Tuning a minibinder against a Fructilactobacillus head-tail connector protein

The starting design is an 81-residue minibinder that lays its helices 1 and 4 against a mostly helical surface of a head-tail connector protein from Fructilactobacillus. All structures and binding effects here are computed, not measured.

Target sequence: MFNYQLDNDETLEEFKNFMNILSDNDDSICRMCLKAAESYVQNAIGFELPSFYAKGSDAYDLYKQAVFAFAGTNFTNRIAYADSAQYESNLTGKSYIGSLRGMYLIELENAEKAGDKG

Starting binder: QNPYDEAIEILISMFPGAEEYREPLREAFENGDYEDAAEYLEDAIEELEEVMEESSGEEYDAAAQAKAFAEAFLEVVEEEQ

Structure prediction before any mutation:
Amino acid sequence: MFNYQLDNDETLEEFKNFMNILSDNDDSICRMCLKAAESYVQNAIGFELPSFYAKGSDAYDLYKQAVFAFAGTNFTNRIAYADSAQYESNLTGKSYIGSLRGMYLIELENAEKAGDKG
Amino acid sequence: QNPYDEAIEILISMFPGAEEYREPLREAFENGDYEDAAEYLEDAIEELEEVMEESSGEEYDAAAQAKAFAEAFLEVVEEEQ
Repeated sequence: MFNYQLDNDETLEEFKNFMNILSDNDDSICRMCLKAAESYVQNAIGFELPSFYAKGSDAYDLYKQAVFAFAGTNFTNRIAYADSAQYESNLTGKSYIGSLRGMYLIELENAEKAGDKG
Repeated sequence: QNPYDEAIEILISMFPGAEEYREPLREAFENGDYEDAAEYLEDAIEELEEVMEESSGEEYDAAAQAKAFAEAFLEVVEEEQ
């Protein structure tokens, strides 16, 4: 049920702006980091409502921010010692997941009561 | 540094137990043996799944992130086949 929502050129450029990446040389590894982060974030929240993650949803902007937080940490680790404090913890990403889980449970309950077909 | 080497280092940074895969993966990519590379990544994923079953909290989260990265890496490798 996992489906990449952010695997596109527009999002890649947004991520590069988020990280202040000025070159296309890193596009391949950026795409990998984004894919991994999307998978991790969706697994941490749930797959029952795929539309929850879709562009235009109420959660989309926060979801994208969560993905960028985790992808950014992975990107910094592509070089063995770009910074000695590689992961203190991804507190920002985890905070976004917490908020998204709350939103997800509400949307899941609403869908069950309405009999929403999706 | 090429994207495969960078991906290997990202994986090891999240899961130091993957260090044993560094040289086999590098050799596989160097020789164009993408089937072997995929097998090594599948082995790493299986090991990460075991860690997740046996852990919680920070250890679980680190393994889950590493597994997600290994799976994304595997997808790229499978596209080369």

On binder helix 1, P3 touches target S28, A7 meets target M32, and S13 lies against target N77. Binder I10 sits among target I29, N74 and R78, while binder E6 forms a salt bridge with that arginine, close to the negatively charged target D26.

On helix 4, binder A64, Q65 and A68 gather around target Y40, and binder F69, A72, F73 and V76 cover the stretch from target M32 to A36. At either end, binder D61 pairs with target K94 and binder E75 hydrogen-bonds to target Y4. Each mutant is made from, and compared with, the best design so far, called the working design.

1. E to N at position 9 increases predicted affinity. The glutamate on helix 1 only grazes target N77 and R78, whereas the asparagine hydrogen-bonds to the backbone of R78 and rests against target R78, I79 and A80. The short, neutral amide seems well placed for this backbone, although binder P3 loses touch with target S28. This mutant becomes the working design.

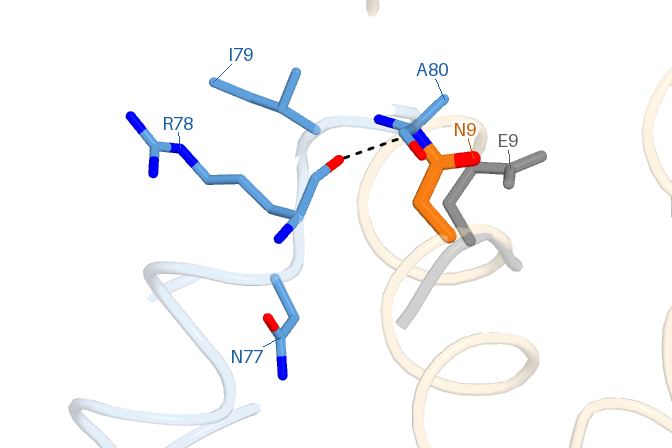
E to N at position 9 beside target N77, R78, I79 and A80, with the old side chain gray, the new one orange and target residues blue. In every panel, a dashed line is a polar contact in that particular model; some don't hold up in repeat predictions, and the text doesn't count them.

2. With I to F at position 10, Q to F at position 65 and E to D at position 71, predicted affinity falls sharply. No reliable bound arrangement emerges, so the new contacts are unknown. A rigid ring may not fit where binder I10 meets target I29, N74 and R78, but the three effects cannot be separated.

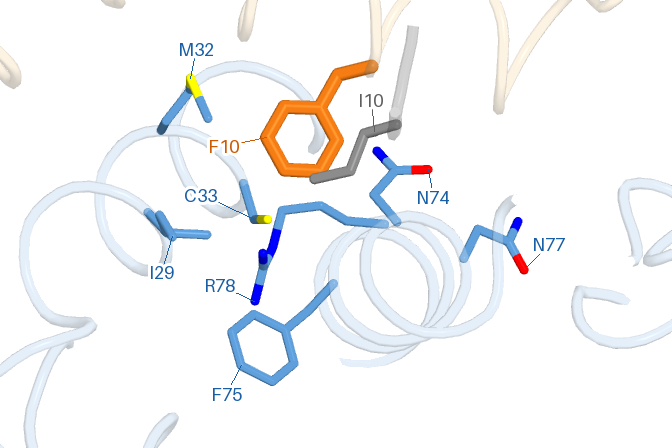
I to F at position 10, with target I29, M32, N74 and R78.

3. A to I at position 7 brings a large decrease in predicted affinity. The isoleucine keeps alanine's contact with target M32 and also reaches target I29. However, binder I10 loses I29, binder E6 loses its salt bridge to target R78, and binder E75 its hydrogen bond to target Y4. The branched side chain probably acts as a wedge, disturbing how the binder sits.

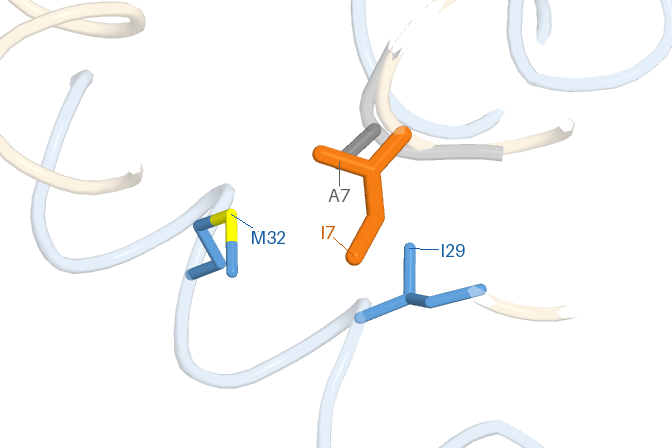
A to I at position 7, next to target I29 and M32.

4. Changing I to A at position 10 makes predicted affinity fall steeply. Alanine retains target R78 but cannot reach target I29 or N74, and binder N9 loses its backbone hydrogen bond. New contacts elsewhere, including a hydrogen bond from binder S13 to the backbone of target N77, do not compensate. Isoleucine's nonpolar bulk appears to fill a space that a methyl group leaves empty.

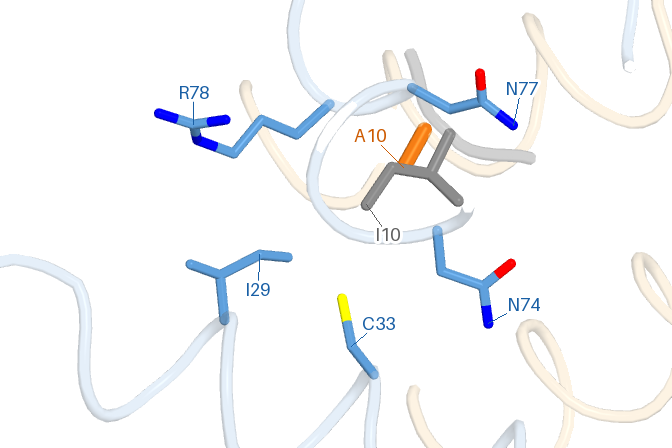
I to A at position 10, among target I29, C33, N74, N77 and R78.

5. For D to K at position 61, predicted affinity decreases. In the working design, this helix 4 aspartate forms a salt bridge with target K94 and both touches and hydrogen-bonds to target Y40. Lysine merely brushes Y40. The likely cost is losing those interactions while bringing a positive charge toward another lysine.

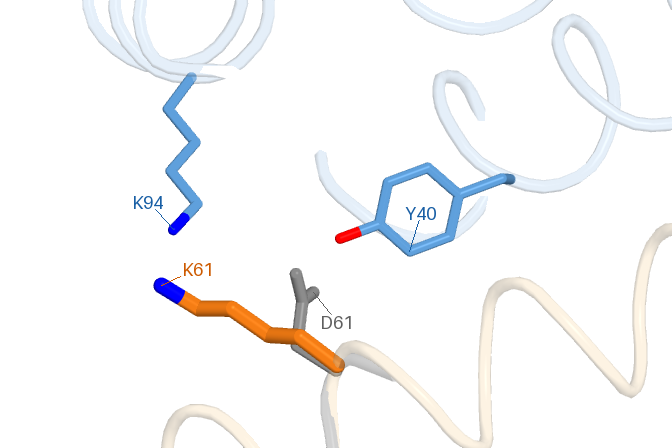
D to K at position 61, with target Y40 and K94.

6. E to Q at position 6 leaves predicted affinity about the same. Glutamine still lies against target I29 and R78, but gives up both the salt bridge to R78 and the repulsion from target D26. The two effects may roughly cancel. The working design keeps E6.

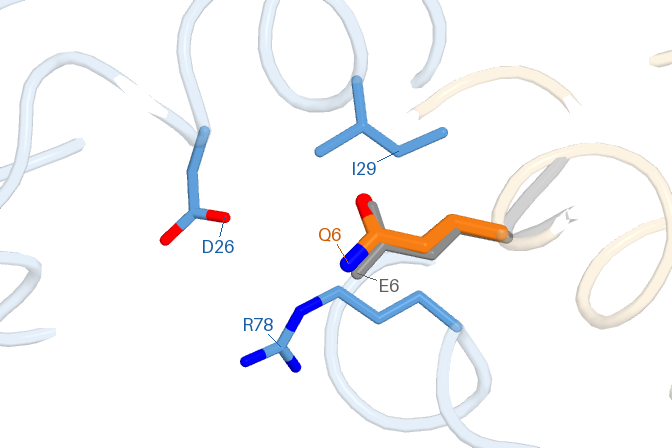
E to Q at position 6, near target D26, I29 and R78.

7. Combining M to N at position 14, R to E at position 26 and Q to M at position 65 makes predicted affinity rise. On helix 1, N14 turns a simple contact with target N74 into a hydrogen bond. On helix 4, M65 meets target Y40 and F70 as glutamine does, with a less polar side chain that plausibly suits those rings. Binder position 26, on helix 2, has no lasting target contact either way, and binder D61 lets go of Y40. No single change can take the credit, and all three enter the working design.

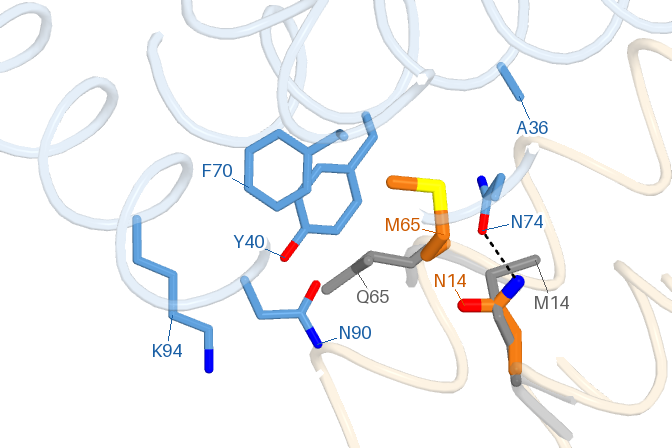
Q to M at position 65 and M to N at position 14, with target Y40, F70 and N74.

8. After A to Y at position 64, predicted affinity is essentially unchanged. Tyrosine keeps the contact with target Y40, hydrogen-bonds to target S39 and reaches target N43. Binder D61 and M65 gain contacts too, but binder I10, A68 and A72 give some up. This looks like an even trade, and the change is not kept.

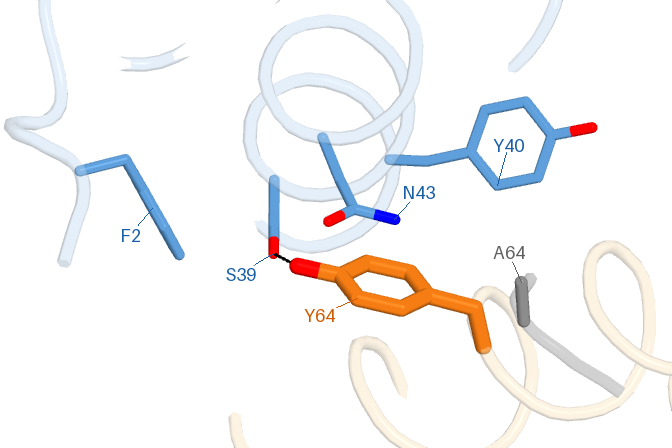
A to Y at position 64, beside target F2, S39, Y40 and N43.

9. The mutant with E to R at position 6, D to S at position 61 and F to N at position 73 shows a large fall in predicted affinity. Binder R6 pairs with target D26 but sits near the positive target R78, which loses its contacts with binder N9 and I10. Binder S61 touches target Y40 without the bridge to target K94, and binder N73 offers a polar amide to the nonpolar target M32. Any of these could contribute.

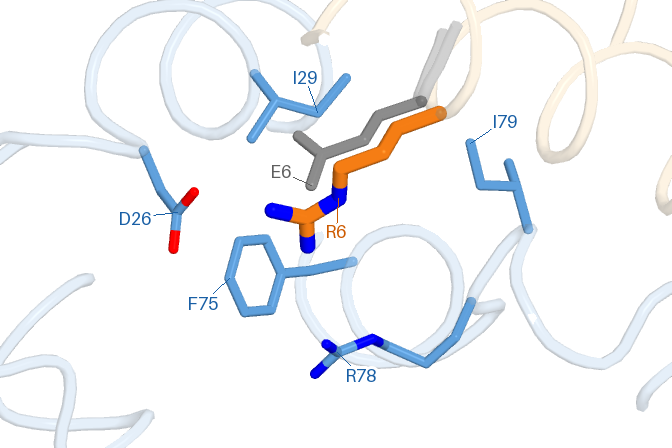
E to R at position 6, with target D26, I29, F75 and R78.

10. With Q to S at position 1, predicted affinity holds steady. Neither side chain makes a persistent contact with the target from this terminal loop, which fits the lack of effect. Binder Q1 stays.

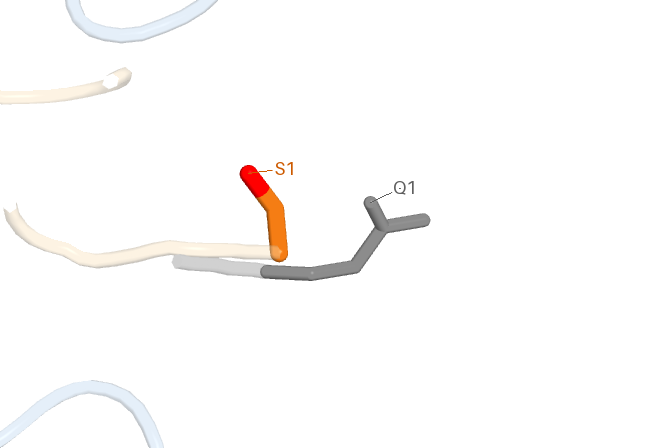
Q to S at position 1, with no target residue close enough to show.

11. Together, I to W at position 10, A to M at position 68 and E to L at position 75 greatly decrease predicted affinity. The complex cannot be modelled with confidence, so only the old contacts offer clues. Tryptophan may overfill the space between target I29, N74 and R78, and leucine cannot keep the salt bridge that binder E75 now makes with target K35. Methionine adds bulk by target A36 and Y40, to unknown effect.

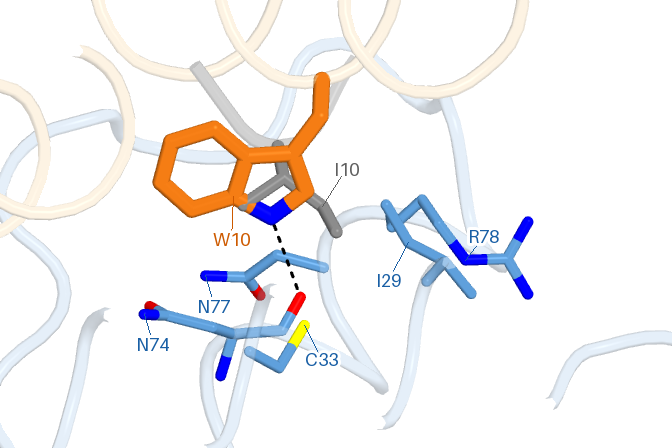
I to W at position 10, among target I29, C33, N74, N77 and R78.

12. M to F at position 65 makes no clear difference to predicted affinity. The ring keeps target Y40 and F70 and extends to target T73 and N74, while binder A64 loses Y40. The working design retains M65. Since phenylalanine is tolerated here, suspicion for the loss in mutant 2 shifts toward its other changes, particularly F10.

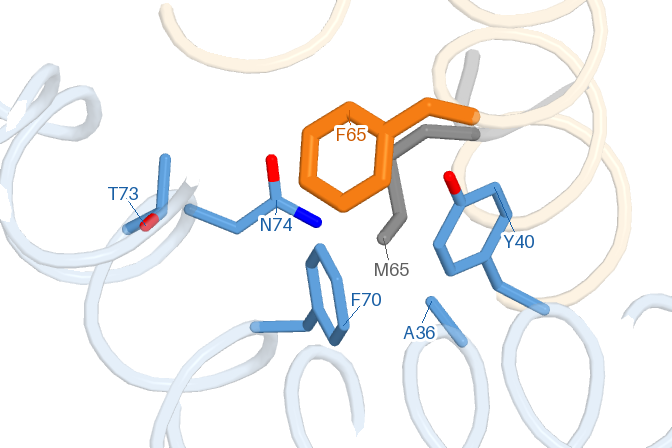
M to F at position 65, with target Y40, F70, T73 and N74.

13. When E to Y at position 71, E to A at position 75 and V to P at position 76 are combined, predicted affinity falls a long way. Binder E71 only skims target S39, and its replacement reaches target F2. Binder A75 touches target Y4 but forfeits the bridge to target K35, and binder P76 loses valine's contact with target M32. Proline also lacks the backbone NH that a helix uses, so it may distort helix 4, though its effect is not isolated.

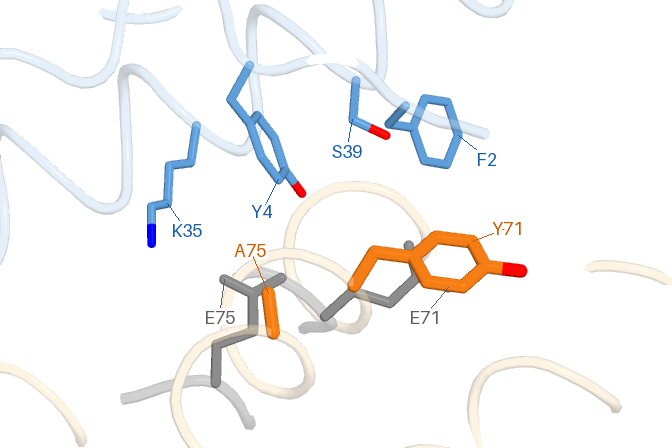
E to A at position 75 and E to Y at position 71, with target F2, Y4, K35 and S39.

14. N to E at position 9, M to Q at position 65 and A to V at position 72 leave predicted affinity roughly level. Binder E9 lacks the backbone hydrogen bond but now lies along target R78, I79 and A80. Binder Q65 keeps target Y40 and F70, and binder V72 adds target K35. Either the two reversions cost little in this setting or valine offsets them. None is adopted.

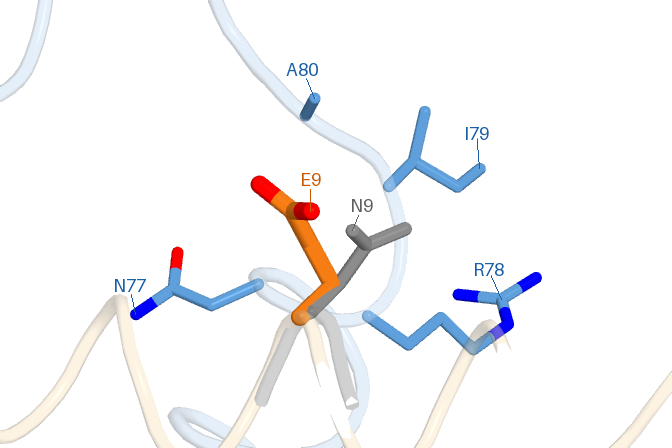
N to E at position 9, beside target N77, R78, I79 and A80.

15. For A to K at position 68, predicted affinity scarcely moves. Lysine keeps target A36 and Y40, hydrogen-bonds to target S39 and reaches target N43, while binder A72 loses A36. The flexible chain apparently finds room without a net benefit, and binder A68 remains.

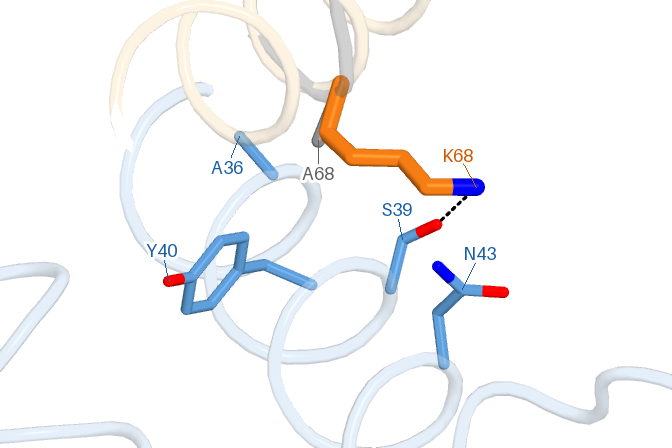
A to K at position 68, with target A36, S39, Y40 and N43.

16. A to E at position 72 gives about the same predicted affinity. Alanine touches target M32 and A36, whereas glutamate trades M32 for a hydrogen bond to target Y4 and a salt bridge with target K35. The cost of stripping water from the carboxylate may offset these bonds. The change is not carried forward.

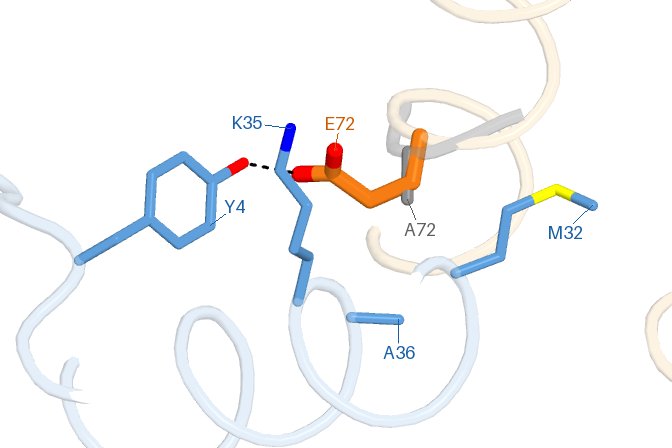
A to E at position 72, near target Y4, M32, K35 and A36.

The best design overall is mutant 7, which has higher predicted affinity than the start and a confidently modelled interface. It carries E to N at position 9, M to N at position 14, R to E at position 26 and Q to M at position 65.

Final binder: QNPYDEAINILISNFPGAEEYREPLEEAFENGDYEDAAEYLEDAIEELEEVMEESSGEEYDAAAMAKAFAEAFLEVVEEEQ

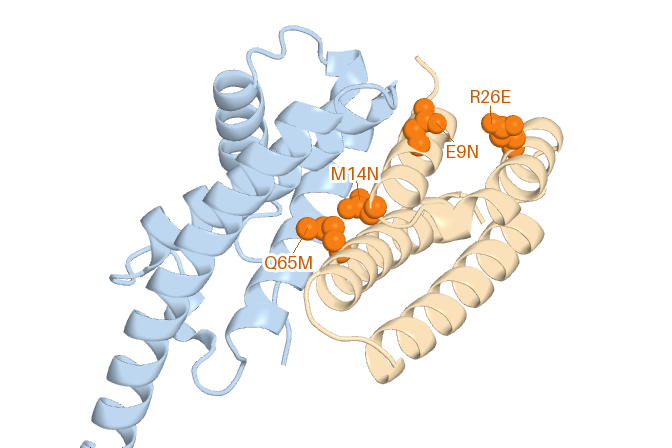
The whole final complex, with the target pale blue, the binder pale orange and side chains that differ from the start as orange spheres.

So what does this target want? On binder helix 1, the predictions favor a close match in size: a small alanine at position 7 against target M32, and a medium aliphatic isoleucine at position 10 among target I29, N74 and R78. Short amides at binder positions 9 and 14 supply hydrogen bonds, though the first may be dispensable and the second is never tested alone. Position 6 accepts glutamate or glutamine.

On helix 4, the predictions favor a nonpolar face flanked by acids. Binder F69, F73 and V76 cover target M32, and methionine or phenylalanine at position 65 meets target Y40 and F70. Binder D61 and E75 pair with target K94 and K35 respectively, with direct support only for D61. Binder positions 64, 68 and 72 tolerate the larger side chains tried singly, but the added contacts bring no clear rise in predicted affinity.

The changes to avoid are added bulk at position 7, truncation at position 10 and a positive charge at position 61. Aromatic rings at 10, arginine at 6, a polar residue at 73, loss of the acid at 75 and proline at 76 also look risky, although each appears only alongside other changes.